# Stepwise changes to an antibody Fv against BT9727_0768

The target was BT9727_0768, a UPF0342 family protein from Bacillus thuringiensis subsp. konkukian.

Target sequence: MTKNIHDVAYELQKAIAENDDFKTLKESYAAVQADAASKNLFDEFRTMQLSLQQKMMQGQEITEEDNQQAQEVVVRIQQDAKITKLMETEQRLNVVIGDVNKIIMKPLEELYSAQQQA

The site was mostly helical, spanning target Phe42 to Val95 with a short loop from Gly59 to Thr63. The binder was an antibody Fv, numbered here sequentially along each chain.

Starting design: VH: EVQLLESGGGLVQPGGSLRLSCAASGFDLSFYLISWVRQAPGKGLEWVSSIWGYLGNTYYADSVKGRFTISRDNSKNTLYLQMNSLRAEDTAVYYCARDGLGIEEVLFGLGVWGQGTTVTVSS VL: QAVLTQPASLSASPGASASLTCTLRSGINVGKKSIYWYQQKPGSPPQYLLRYSSESNKQQGSGVPSRFSGSKDASANAGILLISGLQSEDEADYYCMIRDKMSFVFGGGTKLTVL

The two are predicted to dock like this:
Amino acid sequence: MTKNIHDVAYELQKAIAENDDFKTLKESYAAVQADAASKNLFDEFRTMQLSLQQKMMQGQEITEEDNQQAQEVVVRIQQDAKITKLMETEQRLNVVIGDVNKIIMKPLEELYSAQQQA
Amino acid sequence: EVQLLESGGGLVQPGGSLRLSCAASGFDLSFYLISWVRQAPGKGLEWVSSIWGYLGNTYYADSVKGRFTISRDNSKNTLYLQMNSLRAEDTAVYYCARDGLGIEEVLFGLGVWGQGTTVTVSS
Amino acid sequence: QAVLTQPASLSASPGASASLTCTLRSGINVGKKSIYWYQQKPGSPPQYLLRYSSESNKQQGSGVPSRFSGSKDASANAGILLISGLQSEDEADYYCMIRDKMSFVFGGGTKLTVL
Repeated sequence: MTKNIHDVAYELQKAIAENDDFKTLKESYAAVQADAASKNLFDEFRTMQLSLQQKMMQGQEITEEDNQQAQEVVVRIQQDAKITKLMETEQRLNVVIGDVNKIIMKPLEELYSAQQQA
Repeated sequence: EVQLLESGGGLVQPGGSLRLSCAASGFDLSFYLISWVRQAPGKGLEWVSSIWGYLGNTYYADSVKGRFTISRDNSKNTLYLQMNSLRAEDTAVYYCARDGLGIEEVLFGLGVWGQGTTVTVSS
Repeated sequence: QAVLTQPASLSASPGASASLTCTLRSGINVGKKSIYWYQQKPGSPPQYLLRYSSESNKQQGSGVPSRFSGSKDASANAGILLISGLQSEDEADYYCMIRDKMSFVFGGGTKLTVL
């Protein structure tokens, strides 16, 4: 009997929601959101990284002002305990999600690898 | 003290696989762009791959796309390079290097280097 | 055609100056690029020396002596690393590097011999 792929996907969603790293992530995120200074700093950090990545992808020169802004933000982030905890828990969950994604993609990887070897 | 220490090099046959590690200390790799750079015996430097520590975006040289995978483990402050379908021309010393977000470095210059780990691909 | 071209070797006397060139291929304007320089001694990893974009946009690496400096020659489309007051410990391989979108591109390196 063939399993319904969407029913299995909802079981996976439930397992992720019950995962201890996900629960810790929710708590860490709430702690950052509850503190206006931490929330604003974290938003600044994410915006800065996305802006720098976009400039690099477009071939734009990274300026000295960009460098100074990045250095200042990174120092402040490293001194904020709520944000560093949040980033740690996000990274742990990303490993879990990455592992799951590799499992899901395995059949396609094997198909394409067999064609290359042929 | 800011340090990078590579490990996992060795002798492997063509077509084989190897996983390199780069342990970071003195800084949180999640704040930086971290790269692998290799140097074949008697040759110059060649960029291999990079990953944004926090965002997780990955980038690869054309010579390794589809064969190499860069990743990291948050809990160990460690960078990895999974190398599959290895070829003789992959023989090199592999360095990890941190992009310069430090006060004395320009953004996106490779300012901190590890000591390297040697990969030899030979029959 | 290589993206960055460096002469394979260069010799100079102690106390003299050495000028190491890094020529960008046609289609890439040196005026629009930051040029990064690295020193590598036998058996050791590369070490960051400096970055040069312009006189108002440059950086010396930590602990790098001021006798190392960068510049550009627009007519030759080249970055230049100048080492003045050469000392025996300056004998090394020197690499230039630029960023090309999401890639790092290195020159082939110049072996500097101090005789």

All structures were computed, and every verdict on binding came from a predicted score for the interface, with nothing measured. Each step was compared with the parent, the best design up to that point. The starting design could not be placed on the target with confidence.

## Step 1: heavy-chain G102Y, light-chain K101I and M102W

Heavy-chain G102Y in CDR-H3, with light-chain K101I and M102W in CDR-L3, left predicted binding as poor as before. The bulkier, more hydrophobic loops still gave no reliable pose, so there were no contacts to interpret. The starting design remained the parent.

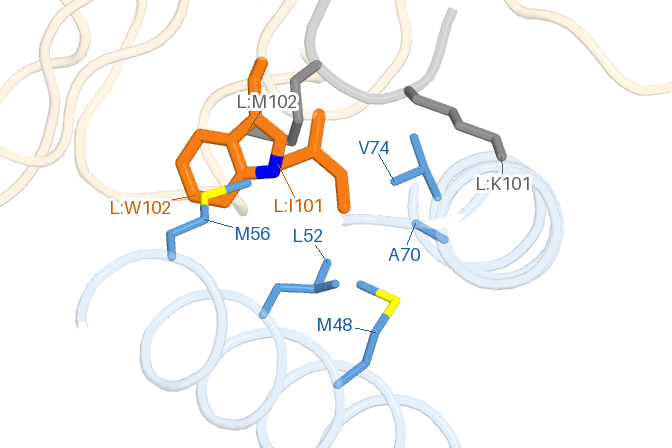
Light-chain K101I and M102W, with the old binder laid onto the new pose, showing old side chains in gray, new ones in orange and target Met48, Leu52, Met56, Ala70 and Val74 in blue. In every panel, a dashed line is a polar contact in that particular model; the text follows the consensus of the predictions, so the two can differ.

## Step 2: heavy-chain Y32F, Y54M and L107V

Heavy-chain Y32F, Y54M and L107V came out level with the parent in the prediction. These changes removed a hydroxyl from CDR-H1, replaced a ring in CDR-H2 and shortened a side chain in CDR-H3. Placement stayed uncertain, and none was kept.

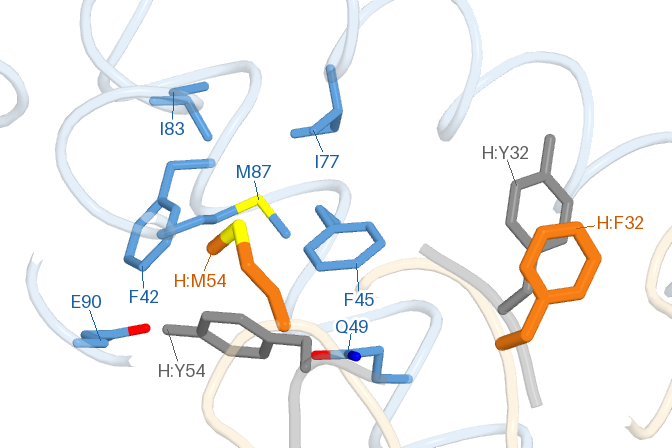
Heavy-chain Y54M and Y32F, with target residues including Phe42, Phe45, Met87 and Glu90.

## Step 3: heavy-chain E105K

Heavy-chain E105K, a charge reversal in CDR-H3, improved predicted binding and was carried forward. The Fv now had a credible pose, although Lys105 itself made no consistent contact, so direct interactions did not explain the gain. One possibility was that a positive charge better suited the acidic stretch around target Glu61, Glu64 and Asp66.

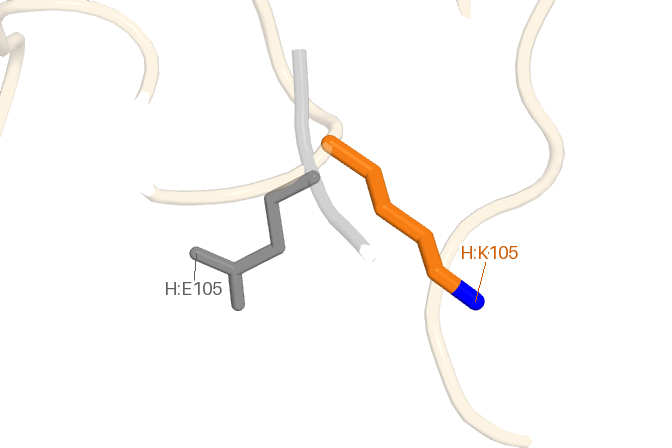
Heavy-chain E105K, with no target residue near enough to be drawn.

## Step 4: heavy-chain Y54T, light-chain K33Y and M102Y

The combination of heavy-chain Y54T with light-chain K33Y and M102Y was inferior by the score. In the parent, heavy-chain Tyr54 in CDR-H2 lay against target Phe42, Phe45, Met87 and Glu90 and hydrogen-bonded to that glutamate. Light-chain Met102 rested on target Met56 and Met57, while light-chain Lys33 in CDR-L1 only grazed target Glu61.

The variant had no dependable pose and was dropped. Threonine was probably too small to replace the ring, but the effects of the three changes could not be separated.

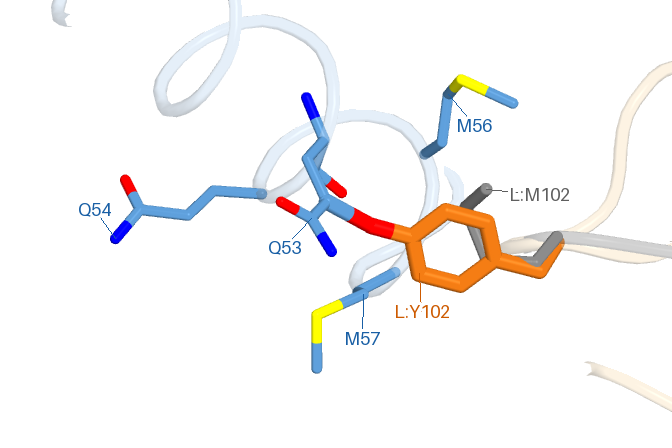
Light-chain M102Y beside target Gln53, Gln54, Met56 and Met57.

## Step 5: heavy-chain I103L, light-chain K33W

Heavy-chain I103L with light-chain K33W probably reduced predicted binding, and the parent was retained. The backbone of heavy-chain Ile103 in CDR-H3 had hydrogen-bonded to target Gln71, and light-chain Lys33 had sat near target Glu61. The variant could not be placed reliably. Losing a positive charge beside that glutamate may have mattered, though neither change was tested alone.

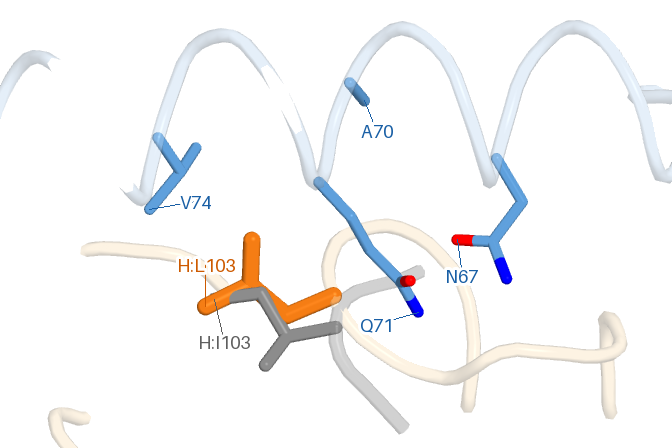
Heavy-chain I103L with target Asn67, Ala70, Gln71 and Val74.

## Step 6: light-chain S34R

Light-chain S34R in CDR-L1 came out behind in the prediction and was discarded. The serine had hydrogen-bonded to target Glu61 through both backbone and side chain, whereas arginine left the pose uncertain. Despite its complementary charge, arginine may have been too long for such a close approach.

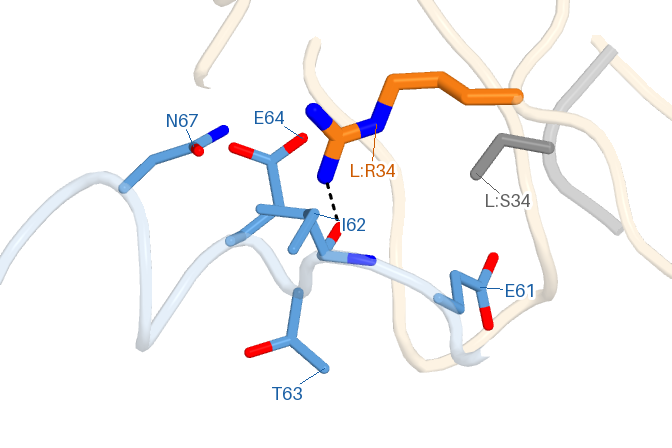
Light-chain S34R with target Glu61, Ile62, Thr63, Glu64 and Asn67.

## Step 7: heavy-chain W52F, L55G and L101F

Predicted binding was reduced by heavy-chain W52F, L55G and L101F. In the parent's CDR-H2, Trp52 had contacted target Gln53 and Met56, with a hydrogen bond to Gln53, and Leu55 had covered target Gln49 and Leu50. Leu101 in CDR-H3 had only brushed target Leu52, Asn67 and Ala70.

No trustworthy pose remained, and the parent stood. Phenylalanine lacks tryptophan's hydrogen-bond donor and glycine has no side chain to pack, so a weakened CDR-H2 was a plausible cause, though added bulk in CDR-H3 could also have contributed.

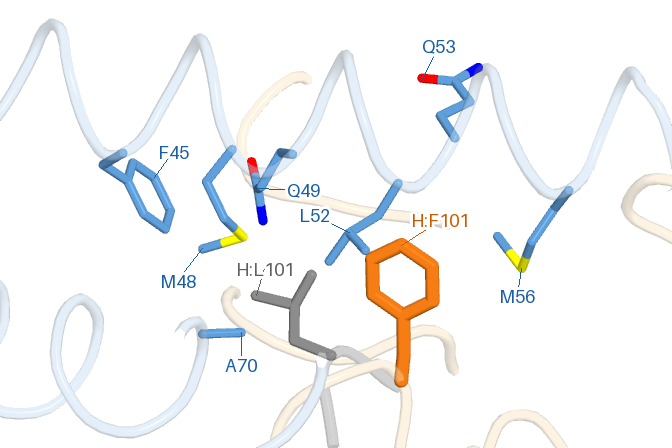
Heavy-chain L101F among target residues including Met48, Gln49, Leu52 and Ala70.

## Step 8: heavy-chain F31W

With heavy-chain F31W in CDR-H1, the design was inferior by the score. The phenylalanine had occupied a largely hydrophobic patch formed by target Phe45, Val74, Ile77, Gln78 and Met87. Tryptophan left the Fv without a convincing placement, suggesting that its larger double ring did not fit. The change was not kept.

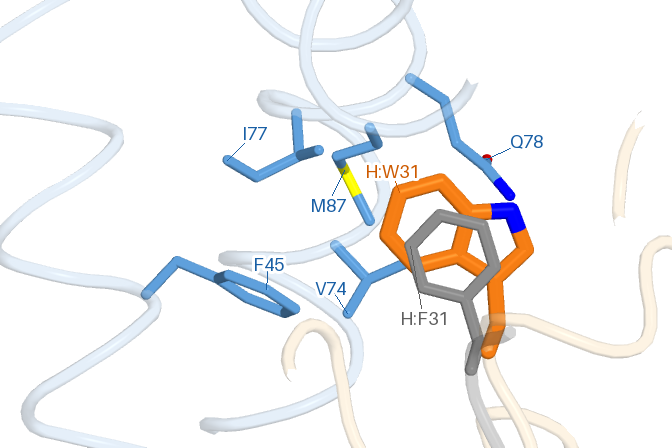
Heavy-chain F31W with target Phe45, Val74, Ile77, Gln78 and Met87.

## Step 9: heavy-chain S30L and F31Y

Heavy-chain S30L and F31Y, neighbours in CDR-H1, came out far ahead in the prediction and gave the new parent. Ser30 had scarcely reached target Gln49 and Met87, whereas Leu30 packed against target Met87 and Gln91. Tyr31 kept the contacts with target Val74, Ile77, Gln78 and Met87, though not Phe45 in this model. The extra nonpolar surface of leucine offered a reasonable explanation, but this step alone could not divide the credit.

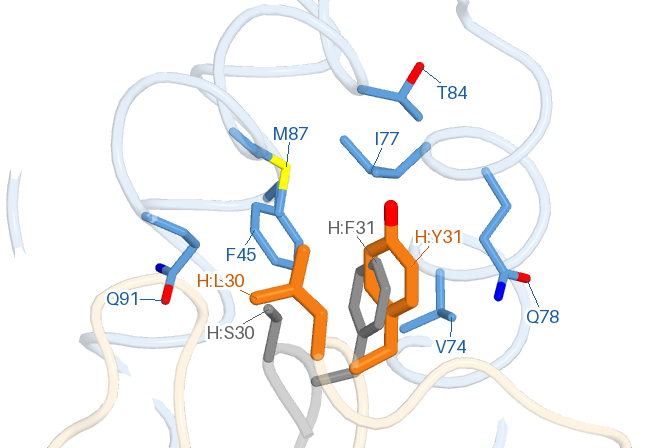
Heavy-chain S30L and F31Y with target residues including Val74, Ile77, Gln78, Met87 and Gln91.

## Step 10: heavy-chain I103E

Heavy-chain I103E reduced predicted binding, so the parent stayed. Ile103 had no persistent contact in this parent, and the glutamate only skimmed target Gln71. Elsewhere, light-chain Lys101 lost its packing against target Met57. The new charge found no salt-bridge partner and may have shifted the fit, but the local contacts explained little.

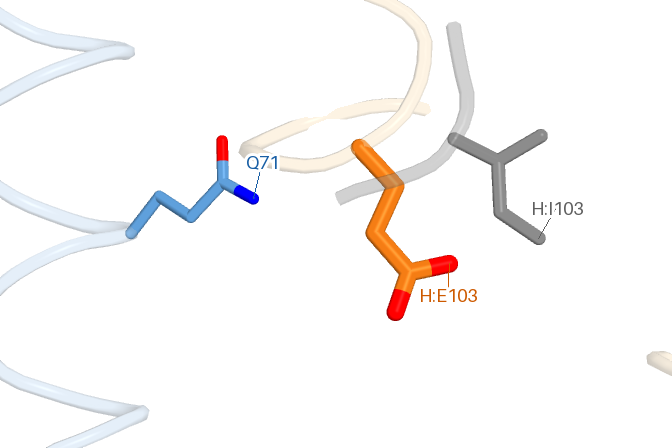
Heavy-chain I103E near target Gln71.

## Step 11: heavy-chain G102L

Heavy-chain G102L fell behind the parent in the prediction and was set aside. This CDR-H3 residue's backbone hydrogen bond moved from target Gln71 to Asn67, and heavy-chain Asn74 lost its hydrogen bond to target Gln91. Heavy-chain Leu55 gained a backbone hydrogen bond to target Gln49, while heavy-chain Ser75 and Ser85 reached target Arg92 and Ser113, respectively. Such distant effects suggested that replacing the small, flexible glycine had reoriented the Fv unfavourably.

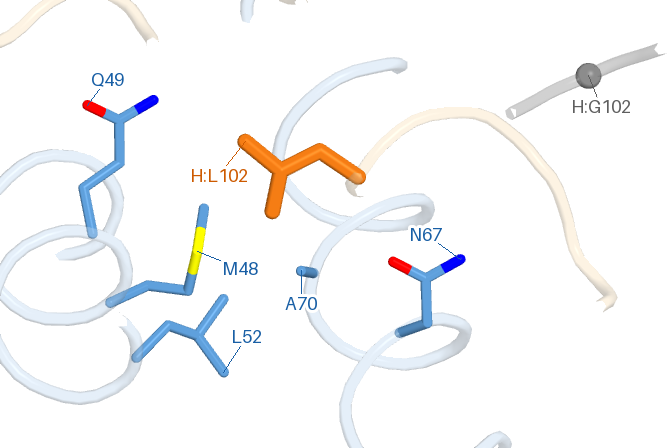
Heavy-chain G102L, with the old binder laid onto the new pose, alongside target Met48, Gln49, Leu52, Asn67 and Ala70.

## Step 12: heavy-chain G53T

Heavy-chain G53T in CDR-H2 was probably inferior by the score and was not adopted. A marginal contact with target Gln49 gave way to an equally faint one with Gln91. Heavy-chain Tyr59 and Arg72 gained hydrogen bonds to target Gln53 and Gln91, respectively, and heavy-chain Tyr54 traded target Phe42 for Gln49. Meanwhile, heavy-chain Trp52 stopped packing against target Gln49, and light-chain Lys101 left target Met57. The branched side chain may have disturbed its aromatic neighbours more than the new bonds could offset.

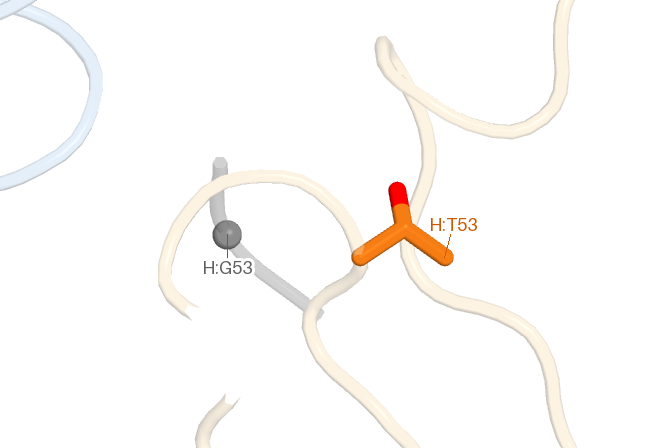
Heavy-chain G53T, with the old binder laid onto the new pose and no target residue close enough to show.

## Step 13: heavy-chain L33Y and I103E, light-chain N57D

Together, heavy-chain L33Y and I103E and light-chain N57D improved predicted binding, and all three were carried forward. Neither heavy-chain position, in CDR-H1 and CDR-H3, held a stable contact before or after. In CDR-L2, light-chain Asn57 had hardly touched target Glu64, but Asp57 hydrogen-bonded to its backbone. Light-chain Lys33 also gained a salt bridge with target Glu61.

A better polar fit around the target loop could account for the gain, although no single change was isolated. I103E had been unfavourable alone, so its retention was no evidence that it helped.

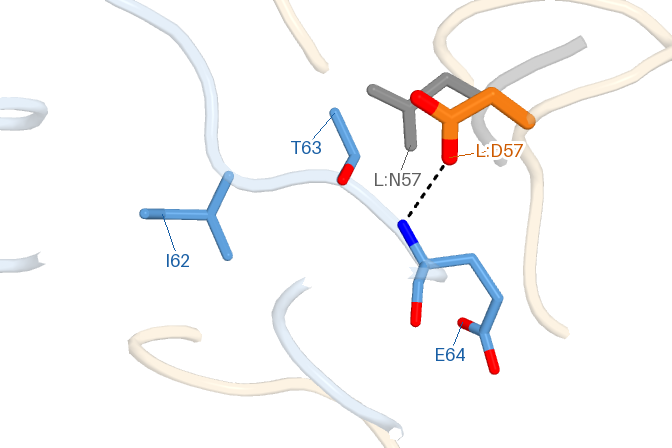
Light-chain N57D beside target Ile62, Thr63 and Glu64.

## Step 14: heavy-chain Y31F

The reversion heavy-chain Y31F left predicted binding essentially unchanged, and the parent kept its tyrosine. Both rings contacted target Phe45, Val74, Ile77, Gln78 and Met87. Elsewhere, heavy-chain Leu101 moved from target Gln71 to Asn67, heavy-chain Tyr59 and Lys105 picked up target Met57 and Glu64, respectively, and heavy-chain Leu107 and Phe108 lost target Leu52. The hydroxyl appeared dispensable, which pointed to S30L as the likelier source of the gain in step 9.

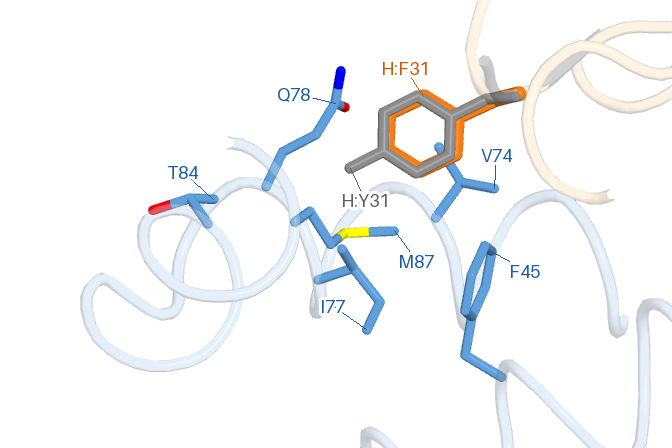
Heavy-chain Y31F with target Phe45, Val74, Ile77, Gln78, Thr84 and Met87.

## The resulting design

The best design came from step 13 and carried heavy-chain S30L, F31Y, L33Y, I103E and E105K with light-chain N57D. It was far superior to the start by the score, and its predicted interface was moderately confident.

Final design: VH: EVQLLESGGGLVQPGGSLRLSCAASGFDLLYYYISWVRQAPGKGLEWVSSIWGYLGNTYYADSVKGRFTISRDNSKNTLYLQMNSLRAEDTAVYYCARDGLGEEKVLFGLGVWGQGTTVTVSS VL: QAVLTQPASLSASPGASASLTCTLRSGINVGKKSIYWYQQKPGSPPQYLLRYSSESDKQQGSGVPSRFSGSKDASANAGILLISGLQSEDEADYYCMIRDKMSFVFGGGTKLTVL

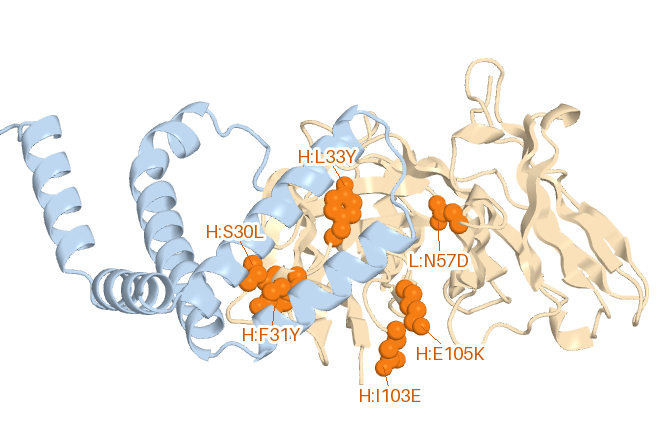
The whole final complex, with the target in pale blue, the binder in pale orange and side chains that differ from the start as orange spheres.

## What the predictions favoured

The predictions favoured hydrophobic cover for the helical patch around target Phe45, Val74, Ile77 and Met87. The heavy chain supplied it with leucine at 30, phenylalanine or tyrosine at 31, and Tyr54. Heavy-chain Trp52, Leu107 and Phe108 and light-chain Met102 extended the packing over target Leu52, Met56, Met57 and Ile62. Heavy-chain Trp52, Asn57 and Tyr59 provided hydrogen bonds to target Gln49 or Gln53.

The acidic loop region suited positive and polar partners. Light-chain Lys33 and Arg99 formed salt bridges with target Glu61, light-chain Arg51 paired with target Glu64, and light-chain Asp57 engaged the Glu64 backbone. Lysine was preferred over glutamate at heavy-chain 105, although its final contact was a backbone hydrogen bond to target Asn67.

The changes to avoid, by these predictions, were mostly added bulk: tryptophan at heavy-chain 31, arginine at light-chain 34, leucine for heavy-chain Gly102 and probably threonine for heavy-chain Gly53. Shrinking the CDR-H2 contact residues also looked unfavourable, though that was only tested alongside other changes.